# Fitting a helical minibinder to a Campylobacter DUF234 protein

The binder covered a largely helical surface of a DUF234 domain-containing protein from Campylobacter, where aromatic and aliphatic side chains lie among scattered lysines. Of its 63 residues, those in the first and third helices supplied most of the contact.

Target sequence: MQDKIHFKSNFARFWFRYCEPNLDLLKEAKTDQVLDIIKNDFLLYCSLPFELASIKLLSHHLNIPSKLISSYWNKKDEIDIFIDQDGFIIVGEVKYKDRKICKNVLNILKAKCQNANIKPNLIVLFSKSGFSNELLSLKDDKILLFGLEHFKEILWNS

Starting binder: DDDDDDDLVLRAILYVIYVFNNKKKSSKDDQKEAIKMIRKIEKKASSGSKIIVKFLIKIVKSL

Structure prediction before any mutation:
């Protein structure tokens, strides 16, 4: 009767990735061995939580429910963030990479929009590792850049 | 404020990501602040989520 696994639950994803497969070790109090397993894999694990956090940050910034923030895909392209509020269109990309986002990511996103006949009113980019100086120097109020420093406000504001 | 348990876990993970990503100069101050904030999350978290948050604290301590 109960649902034991939720793909969107941060608890379930951690539990079934690291704890459930290693219950024998946990029952034997070998938590250091489980910790080593987690540490070797944790950066891969974190990409989805980073995406979810980016959606929450965007929801707060725009003052809209996070359920209205979705993705877009067709046969050729995928866009991480897509919002259509009565013709006001917001698109975005979330990058969990060890290097800075450069202007090519913006240009690729614009090309995807052109190919899909999407005319975005706002473009949002989220980066784990920051942005190139070229992107940071753009003075275009239609483009918002969110780095890890922007997540601090939602972390402190409960 | 809403103390959504899944939100608490997500915020704890974000603190770990923050410390991990700033390792160019991983100051002990950043590490200590993250542990302090994750411990506050642990106190609010459900019994099951406390287990996960305790692992997150250990990860930060080992960086």
């Amino acid at each position: 009767m109960q649902d034991k696994i939720h793909f969107k639950s941060n608890f379930a994803r951690f539990w079934f990735r690291y704890c459930e497969p290693n219950l024998d070790l946990l029952k034997e109090a070998k938590t250091d061995q489980v910790l080593d397993i987690i540490k070797n894999d944790f950066l891969l694990y974190c990409s989805l939580p980073f995406e979810l956090a980016s959606i929450k940050l965007l929801s707060h910034h725009l003052n809209i429910p996070s359920k209205l923030i979705s993705s877009y895909w067709n046969k050729k392209d995928e866009i991480d963030i897509f919002i259509d509020q009565d013709g006001f269109i917001i698109v975005g990309e979330v990058k969990y990479k060890d290097r800075k986002i450069c202007k090519n990511v913006l240009n690729i996103l614009k090309a995807k929009c052109q190919n899909a006949n999407i005319k975005p009113n706002l473009i949002v980019l989220f980066s784990k590792s920051g942005f190139s100086n070229e992107l940071l120097s753009l003075k275009d109020d239609k483009i918002l850049l969110f780095g890890l420093e922007h997540f601090k406000e939602i972390l402190w504001n409960s | 404020d809403d103390d959504d348990d899944d939100d608490l876990v997500l915020r704890a993970i974000l603190y770990v990501i923050y410390v991990f990503n700033n390792k160019k100069k991983s100051s002990k101050d950043d590490q200590k602040e993250a542990i302090k904030m994750i411990r506050k999350i642990e106190k609010k978290a459900s019994s099951g989520s406390k287990i996960i948050v305790k692992f997150l604290i250990k990860i930060v301590k080992s960086l």

All structures and outcomes here were computed, with a prediction of the interface, rather than an experiment, deciding each verdict. Each step mutated the parent, the best design up to that point. Mutations and numbered positions refer to the binder, and their contact partners belong to the target.

## 1. p.Leu10Phe + p.Leu14Phe

The binder's Leu10 lay among target Asn10, Pro49, Leu52, Ala53 and Lys56, while its Leu14 met Ala53, Phe151 and Leu155. Predicted affinity was essentially unchanged, and the parent stayed. Both rings kept these partners, and position 14 added Phe50. The extra bulk apparently fitted without bringing a net benefit.

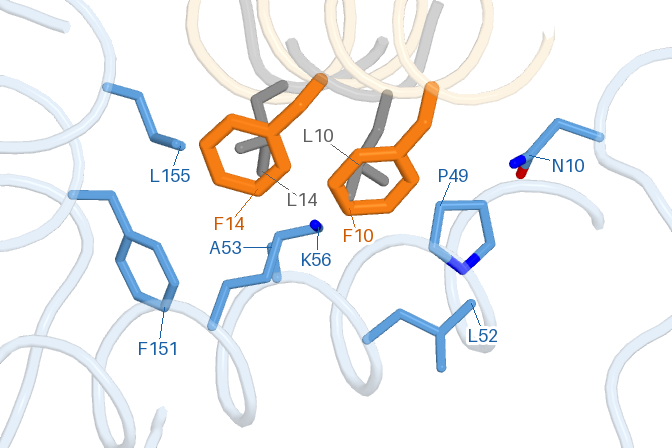
p.Leu10Phe + p.Leu14Phe near target Pro49, Ala53 and Phe151, with old side chains gray, new ones orange and target residues blue. Only one of the repeated predictions is pictured each time, with dashes for its possible hydrogen bonds; only those that persist from model to model count as bonds in the text.

## 2. p.Ile51Val + p.Leu56Glu + p.Ile59Met

In the third helix, position 51 touched target Trp15, position 56 Phe42, and position 59 Ile38 and Phe42. The variant had much lower predicted affinity and was discarded. Methionine added Leu35 and Lys39, but valine only grazed Trp15 and glutamate found no lasting partner. Shortening one hydrophobic side chain and charging another probably outweighed the longer reach.

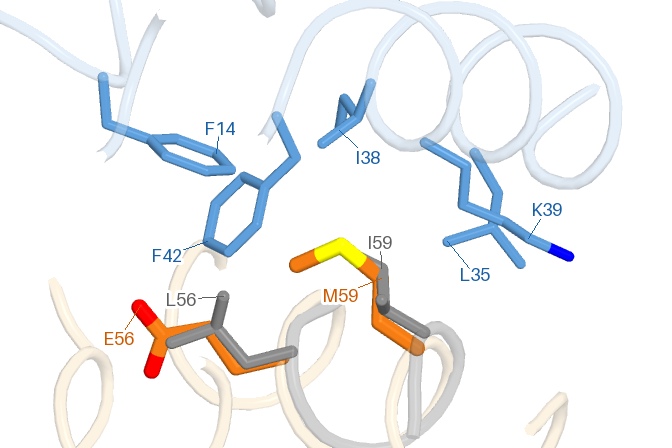
p.Ile59Met and p.Leu56Glu beside target Ile38 and Phe42.

## 3. p.Asp7Pro + p.Ile17Phe + p.Ile52Leu

The binder's Asp7 formed a salt bridge with target Lys56, Ile17 touched Cys46 and Tyr96, and Ile52 met target Phe11 and Phe14. Predicted affinity hardly moved, so the parent remained. Leucine kept its partners and the ring at 17 also reached Leu43, Phe50, Lys128 and Leu148. The salt bridge and some hydrogen bonds vanished, so gains and losses may have cancelled.

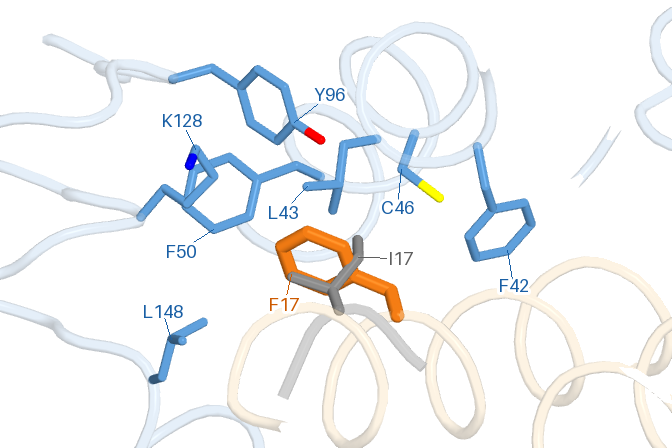
p.Ile17Phe among target Cys46, Phe50 and Tyr96.

## 4. p.Glu33Met + p.Gly48Ile

The binder's Glu33 rested against target Trp156, and Gly48 brushed target Phe11. With predicted affinity about the same, neither mutation was kept. Methionine still met Trp156 and isoleucine made fuller contact with Phe11, suggesting that added hydrophobicity at these edges counted for little.

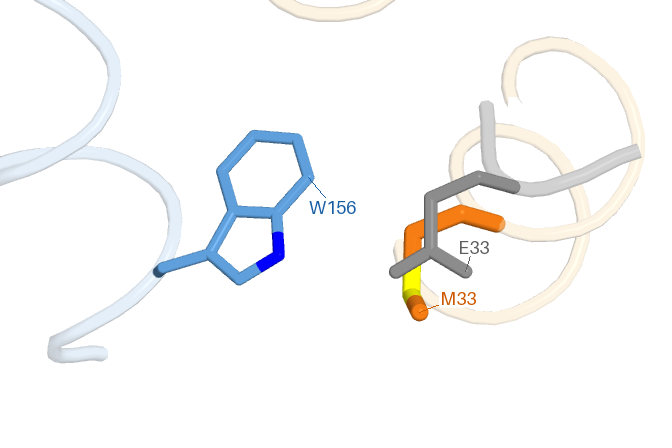
p.Glu33Met next to target Trp156.

## 5. p.Val16Leu + p.Phe20Leu + p.Phe55Gln

Position 16 touched target Phe42, position 20 touched Leu43, and the ring at 55 nestled among Phe14, Val34, Leu35 and Ile38. Predicted affinity was far lower, and the set was rejected. No reliable binding arrangement emerged. A polar amide in that oily patch was a plausible cause, though the leucines could have contributed.

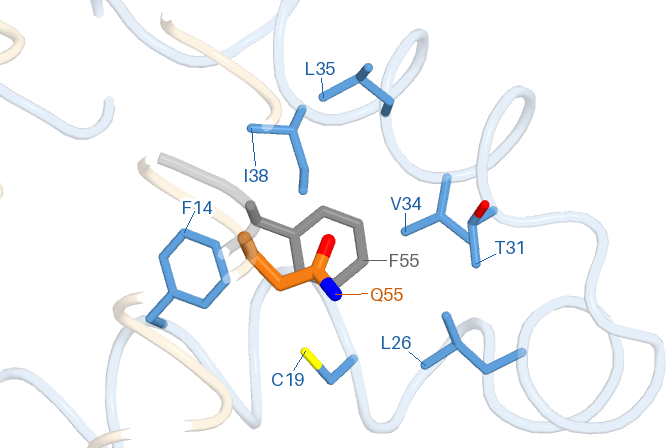
p.Phe55Gln with target Phe14, Val34, Leu35 and Ile38.

## 6. p.Asp6His + p.Arg11Gln

The binder's Asp6 touched target Ser9 and hydrogen-bonded to the side chain and backbone of Asn10; Arg11 leaned on Leu155. Lower predicted affinity left the parent in place. Histidine bonded to the Lys8 backbone but retained only part of the Asn10 network, and glutamine lost Leu155. Either loss might explain the decline.

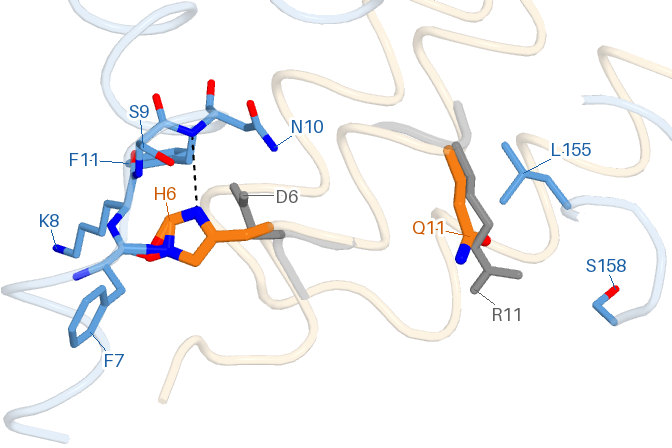
p.Asp6His + p.Arg11Gln near target Ser9, Asn10 and Leu155.

## 7. p.Arg11Phe + p.Tyr18His

The arginine at 11 contacted target Leu155, and the tyrosine at 18 contacted Lys152. Predicted affinity was higher, and this variant became the parent. Phenylalanine covered Ile154 as well as Leu155, whereas histidine merely skimmed Leu148. A nonpolar ring against aliphatic side chains was the likelier source of the gain, although neither mutation was tested alone.

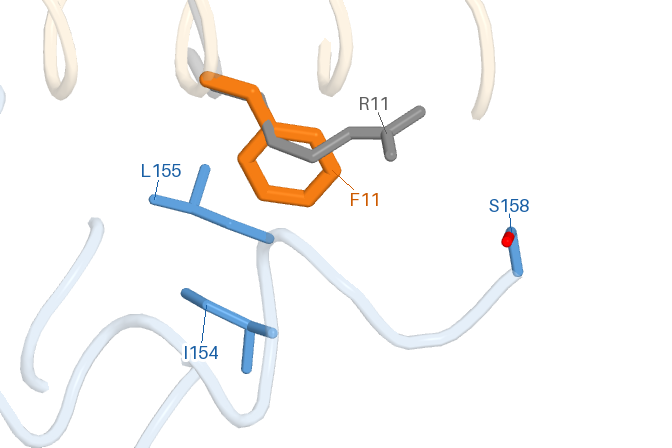
p.Arg11Phe against target Ile154 and Leu155.

## 8. p.Leu10Glu + p.Tyr15Phe + p.Ser49Thr

The leucine at 10 occupied the site around target Pro49, Leu52 and Ala53, position 15 had touched Leu155, and position 49 grazed target Phe11. The set was dropped with far lower predicted affinity. The complex could not be modelled with confidence. Burying a carboxylate at position 10 seemed more disruptive than either conservative replacement.

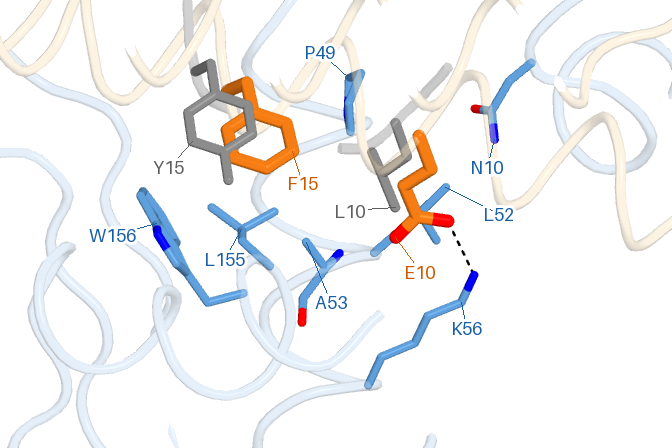
p.Leu10Glu + p.Tyr15Phe with target Pro49, Leu52, Leu155 and Trp156.

## 9. p.Leu10Phe + p.Ile52Thr

Position 10 faced target Pro49 and its neighbors, and position 52 lay against target Phe11 and Phe14. Predicted affinity came out much lower, so the parent stood. The binder's placement was uncertain. Because phenylalanine at 10 had been tolerated in step 1, albeit in another background, suspicion fell on the smaller, polar threonine.

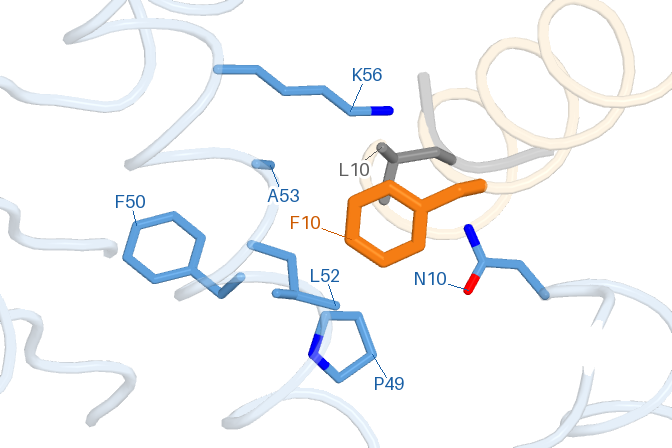
p.Leu10Phe amid target Pro49, Leu52 and Ala53.

## 10. p.Val9Gln + p.Phe11Arg

The binder's Val9 touched target Asn10, and its Phe11 covered Ile154 and Leu155. Much lower predicted affinity ruled the pair out. Glutamine hydrogen-bonded to target Ser9 and the backbone of target Phe11, and arginine to the Leu155 backbone. However, Ile154 was uncovered and the binder's Asp6 lost part of its network. The new bonds apparently could not compensate, consistent with a benefit from the ring in step 7.

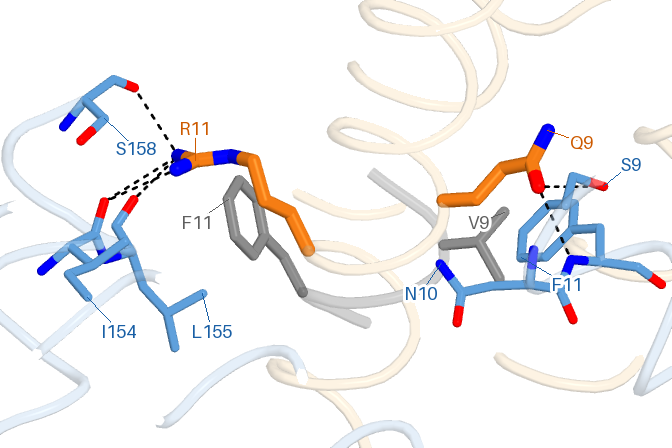
p.Val9Gln + p.Phe11Arg near target Ser9, Asn10, Ile154 and Leu155.

## 11. p.Val16Ile + p.Ile17Val + p.Gly48Pro

Position 16 met target Phe42, position 17 met Cys46 and Tyr96, and position 48 lay just within reach of target Phe11. Predicted affinity was far lower, and none was retained. There was no trustworthy complex to inspect. Proline might have distorted the third helix, or the shifted methyl group might have spoiled the first helix's fit.

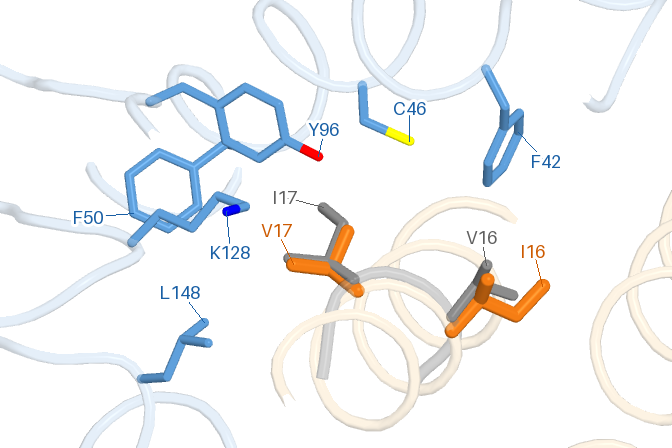
p.Val16Ile and p.Ile17Val by target Phe42, Cys46 and Tyr96.

## 12. p.Leu10His + p.Ile52Phe

The original side chains sat against target Pro49, Leu52 and Ala53 (position 10) and target Phe11 and Phe14 (position 52). The parent was kept, since predicted affinity was much lower. The prediction settled on no dependable orientation. Histidine may have been too polar for its site, or phenylalanine too bulky between aromatic partners.

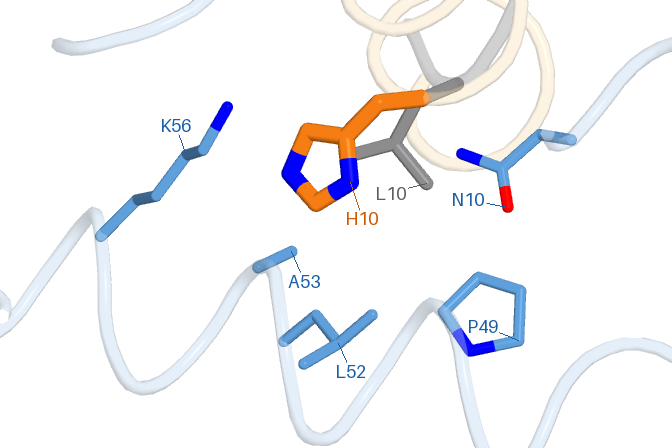
p.Leu10His with target Asn10, Pro49 and Ala53.

## 13. p.Leu10Ser + p.His18Tyr

The binder's Leu10 spanned the site from target Asn10 to Lys56, while His18 lightly touched Leu148. Predicted affinity proved far lower, and the variant was set aside. Tyrosine contacted Leu148 and hydrogen-bonded to Lys152, but serine offered only a hydrogen bond to Asn10. Emptying the hydrophobic site probably dominated.

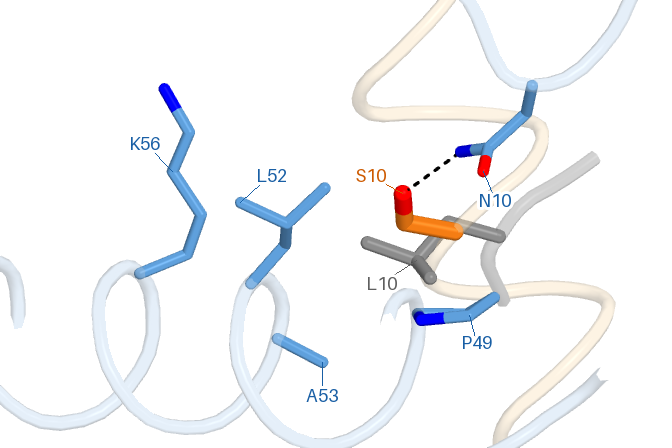
p.Leu10Ser beside target Asn10, Pro49 and Leu52.

## 14. p.Asp3Glu + p.Leu14Met + p.Gly48Lys

Position 3 had no persistent partner, position 14 touched target Ala53 and Phe151, and position 48 brushed target Phe11. Higher predicted affinity made this the new parent. Glutamate remained free, methionine extended to Phe50, and lysine lay against Phe11. Similar contacts had brought no gain in steps 1 and 4, so contacts alone did not explain the result. Flexible side chains may simply have fitted better.

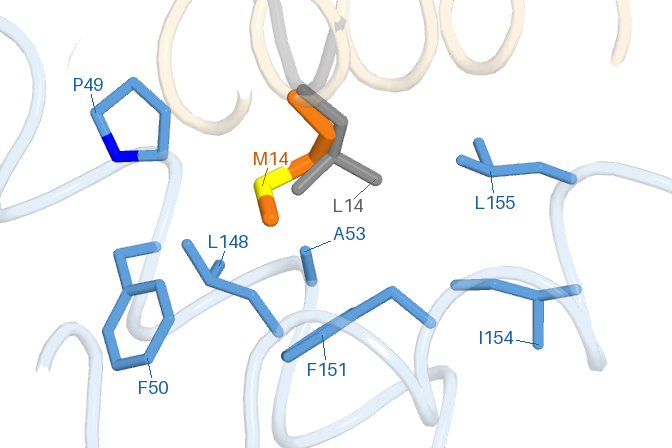
p.Leu14Met among target Phe50, Ala53 and Phe151.

## 15. p.Asp6Asn + p.Lys48Phe

The binder's Asp6 touched target Ser9 and hydrogen-bonded to target Asn10 and the Phe11 backbone; Lys48 lay against that same phenylalanine. Predicted affinity was lower, and the parent held. The ring at 48 kept its partner, while asparagine kept Asn10 but lost Ser9 and the Phe11 bond. A carboxylate may suit these backbone amides better than a neutral group.

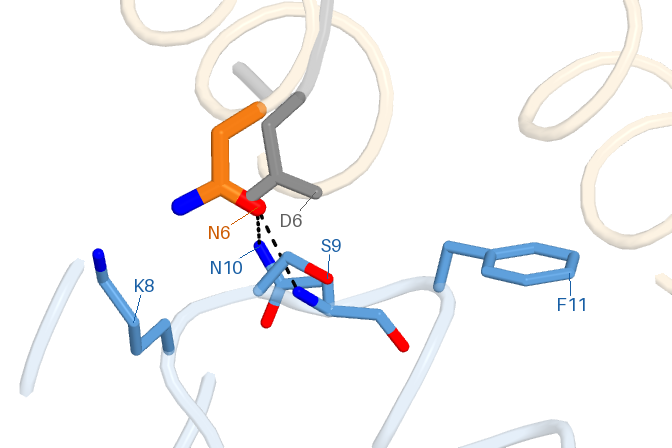
p.Asp6Asn near target Ser9, Asn10 and Phe11.

## 16. p.Leu10Ile + p.Lys48Tyr

The leucine at 10 touched target Asn10, Pro49, Leu52, Ala53 and Lys56, and the lysine at 48 touched target Phe11. Both mutations were abandoned after predicted affinity came out much lower. Tyrosine preserved its contact, but isoleucine reached only Leu52 and Ala53, and the binder's Asp6 lost hydrogen bonds. Branching nearer the backbone probably left the site poorly filled.

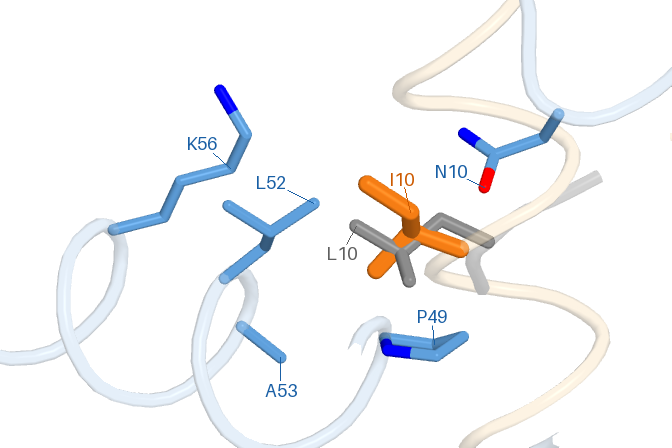
p.Leu10Ile facing target Pro49, Leu52 and Ala53.

## 17. p.Asp30Leu + p.Ile59Phe

The binder's Asp30, in the second helix, had no stable partner, and Ile59 met target Ile38 and Phe42. Predicted affinity was higher, and both mutations were carried forward. Leucine just reached Trp156, while phenylalanine added Leu35 and Lys39. Methionine had reached the same residues in step 2, alongside other mutations. Broader nonpolar coverage plausibly helped here, though removing the charge at 30 might also have mattered.

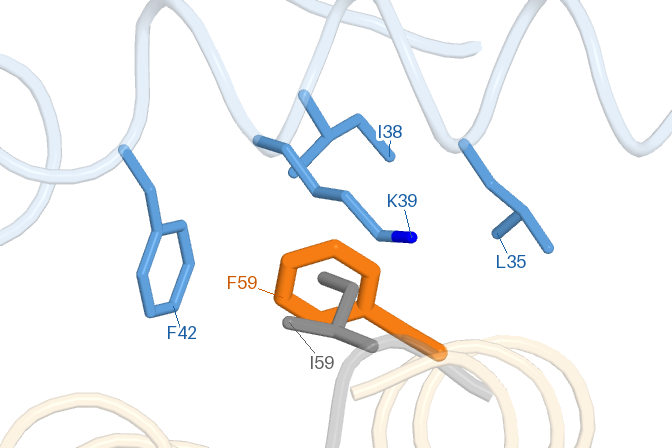
p.Ile59Phe against target Leu35, Ile38, Lys39 and Phe42.

## 18. p.Leu10Ile + p.Phe59Tyr

Position 10 filled the site around target Pro49, and the ring at 59 spanned Leu35, Ile38, Lys39 and Phe42. Predicted affinity was far lower, leaving the parent unchanged. Isoleucine again touched only Leu52 and Ala53, and tyrosine lost Leu35 and Ile38. The repeated pattern implicated isoleucine, although the hydroxyl may also have been unwelcome among aliphatic groups.

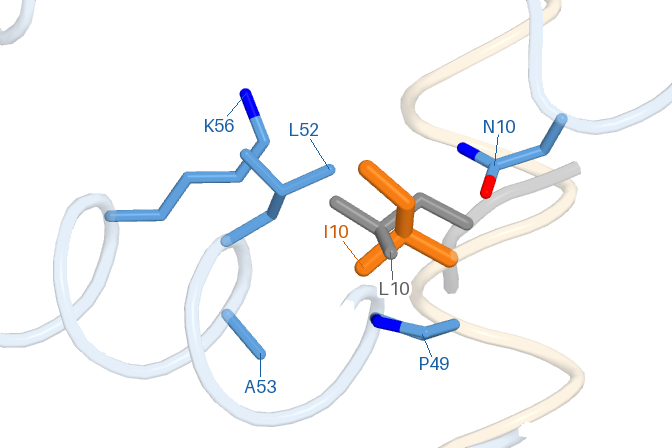
p.Leu10Ile with target Asn10, Pro49, Leu52, Ala53 and Lys56.

## What the predictions favored

The best design came from step 17 and combined p.Asp3Glu + p.Arg11Phe + p.Leu14Met + p.Tyr18His + p.Asp30Leu + p.Gly48Lys + p.Ile59Phe. Its predicted affinity was much higher than the starting binder's, and its interface was modelled confidently.

Final binder: DDEDDDDLVLFAIMYVIHVFNNKKKSSKDLQKEAIKMIRKIEKKASSKSKIIVKFLIKFVKSL

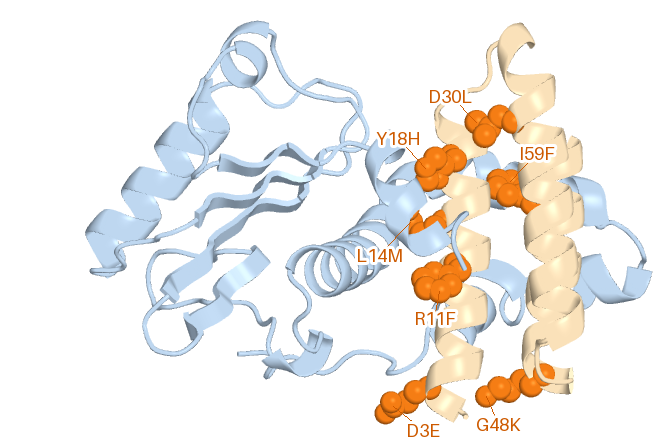
The final complex, with the target pale blue, the binder pale orange and side chains differing from the start as orange spheres.

The predictions favored a hydrophobic face with polar anchors at its ends. In the first helix, that meant leucine at 10 by target Pro49 and Ala53, phenylalanine at 11 on Leu155, and methionine at 14 against Phe50 and Phe151. Aspartate at 6 bonded to target Asn10, and the unchanged asparagine at 21 to Tyr96 and Lys128. In the third helix, they favored isoleucine or leucine at 52 against target Phe11 and Phe14, with phenylalanines at 55 and 59 over Leu35 and Ile38.

Because mutations came in groups, individual preferences remained inferences. The patterns to avoid were polar residues or isoleucine at 10, polar replacements at 11, 52, 55, 56 or 59, and loss of the carboxylate at 6. New hydrogen bonds did not rescue predicted affinity when hydrophobic contact was given up.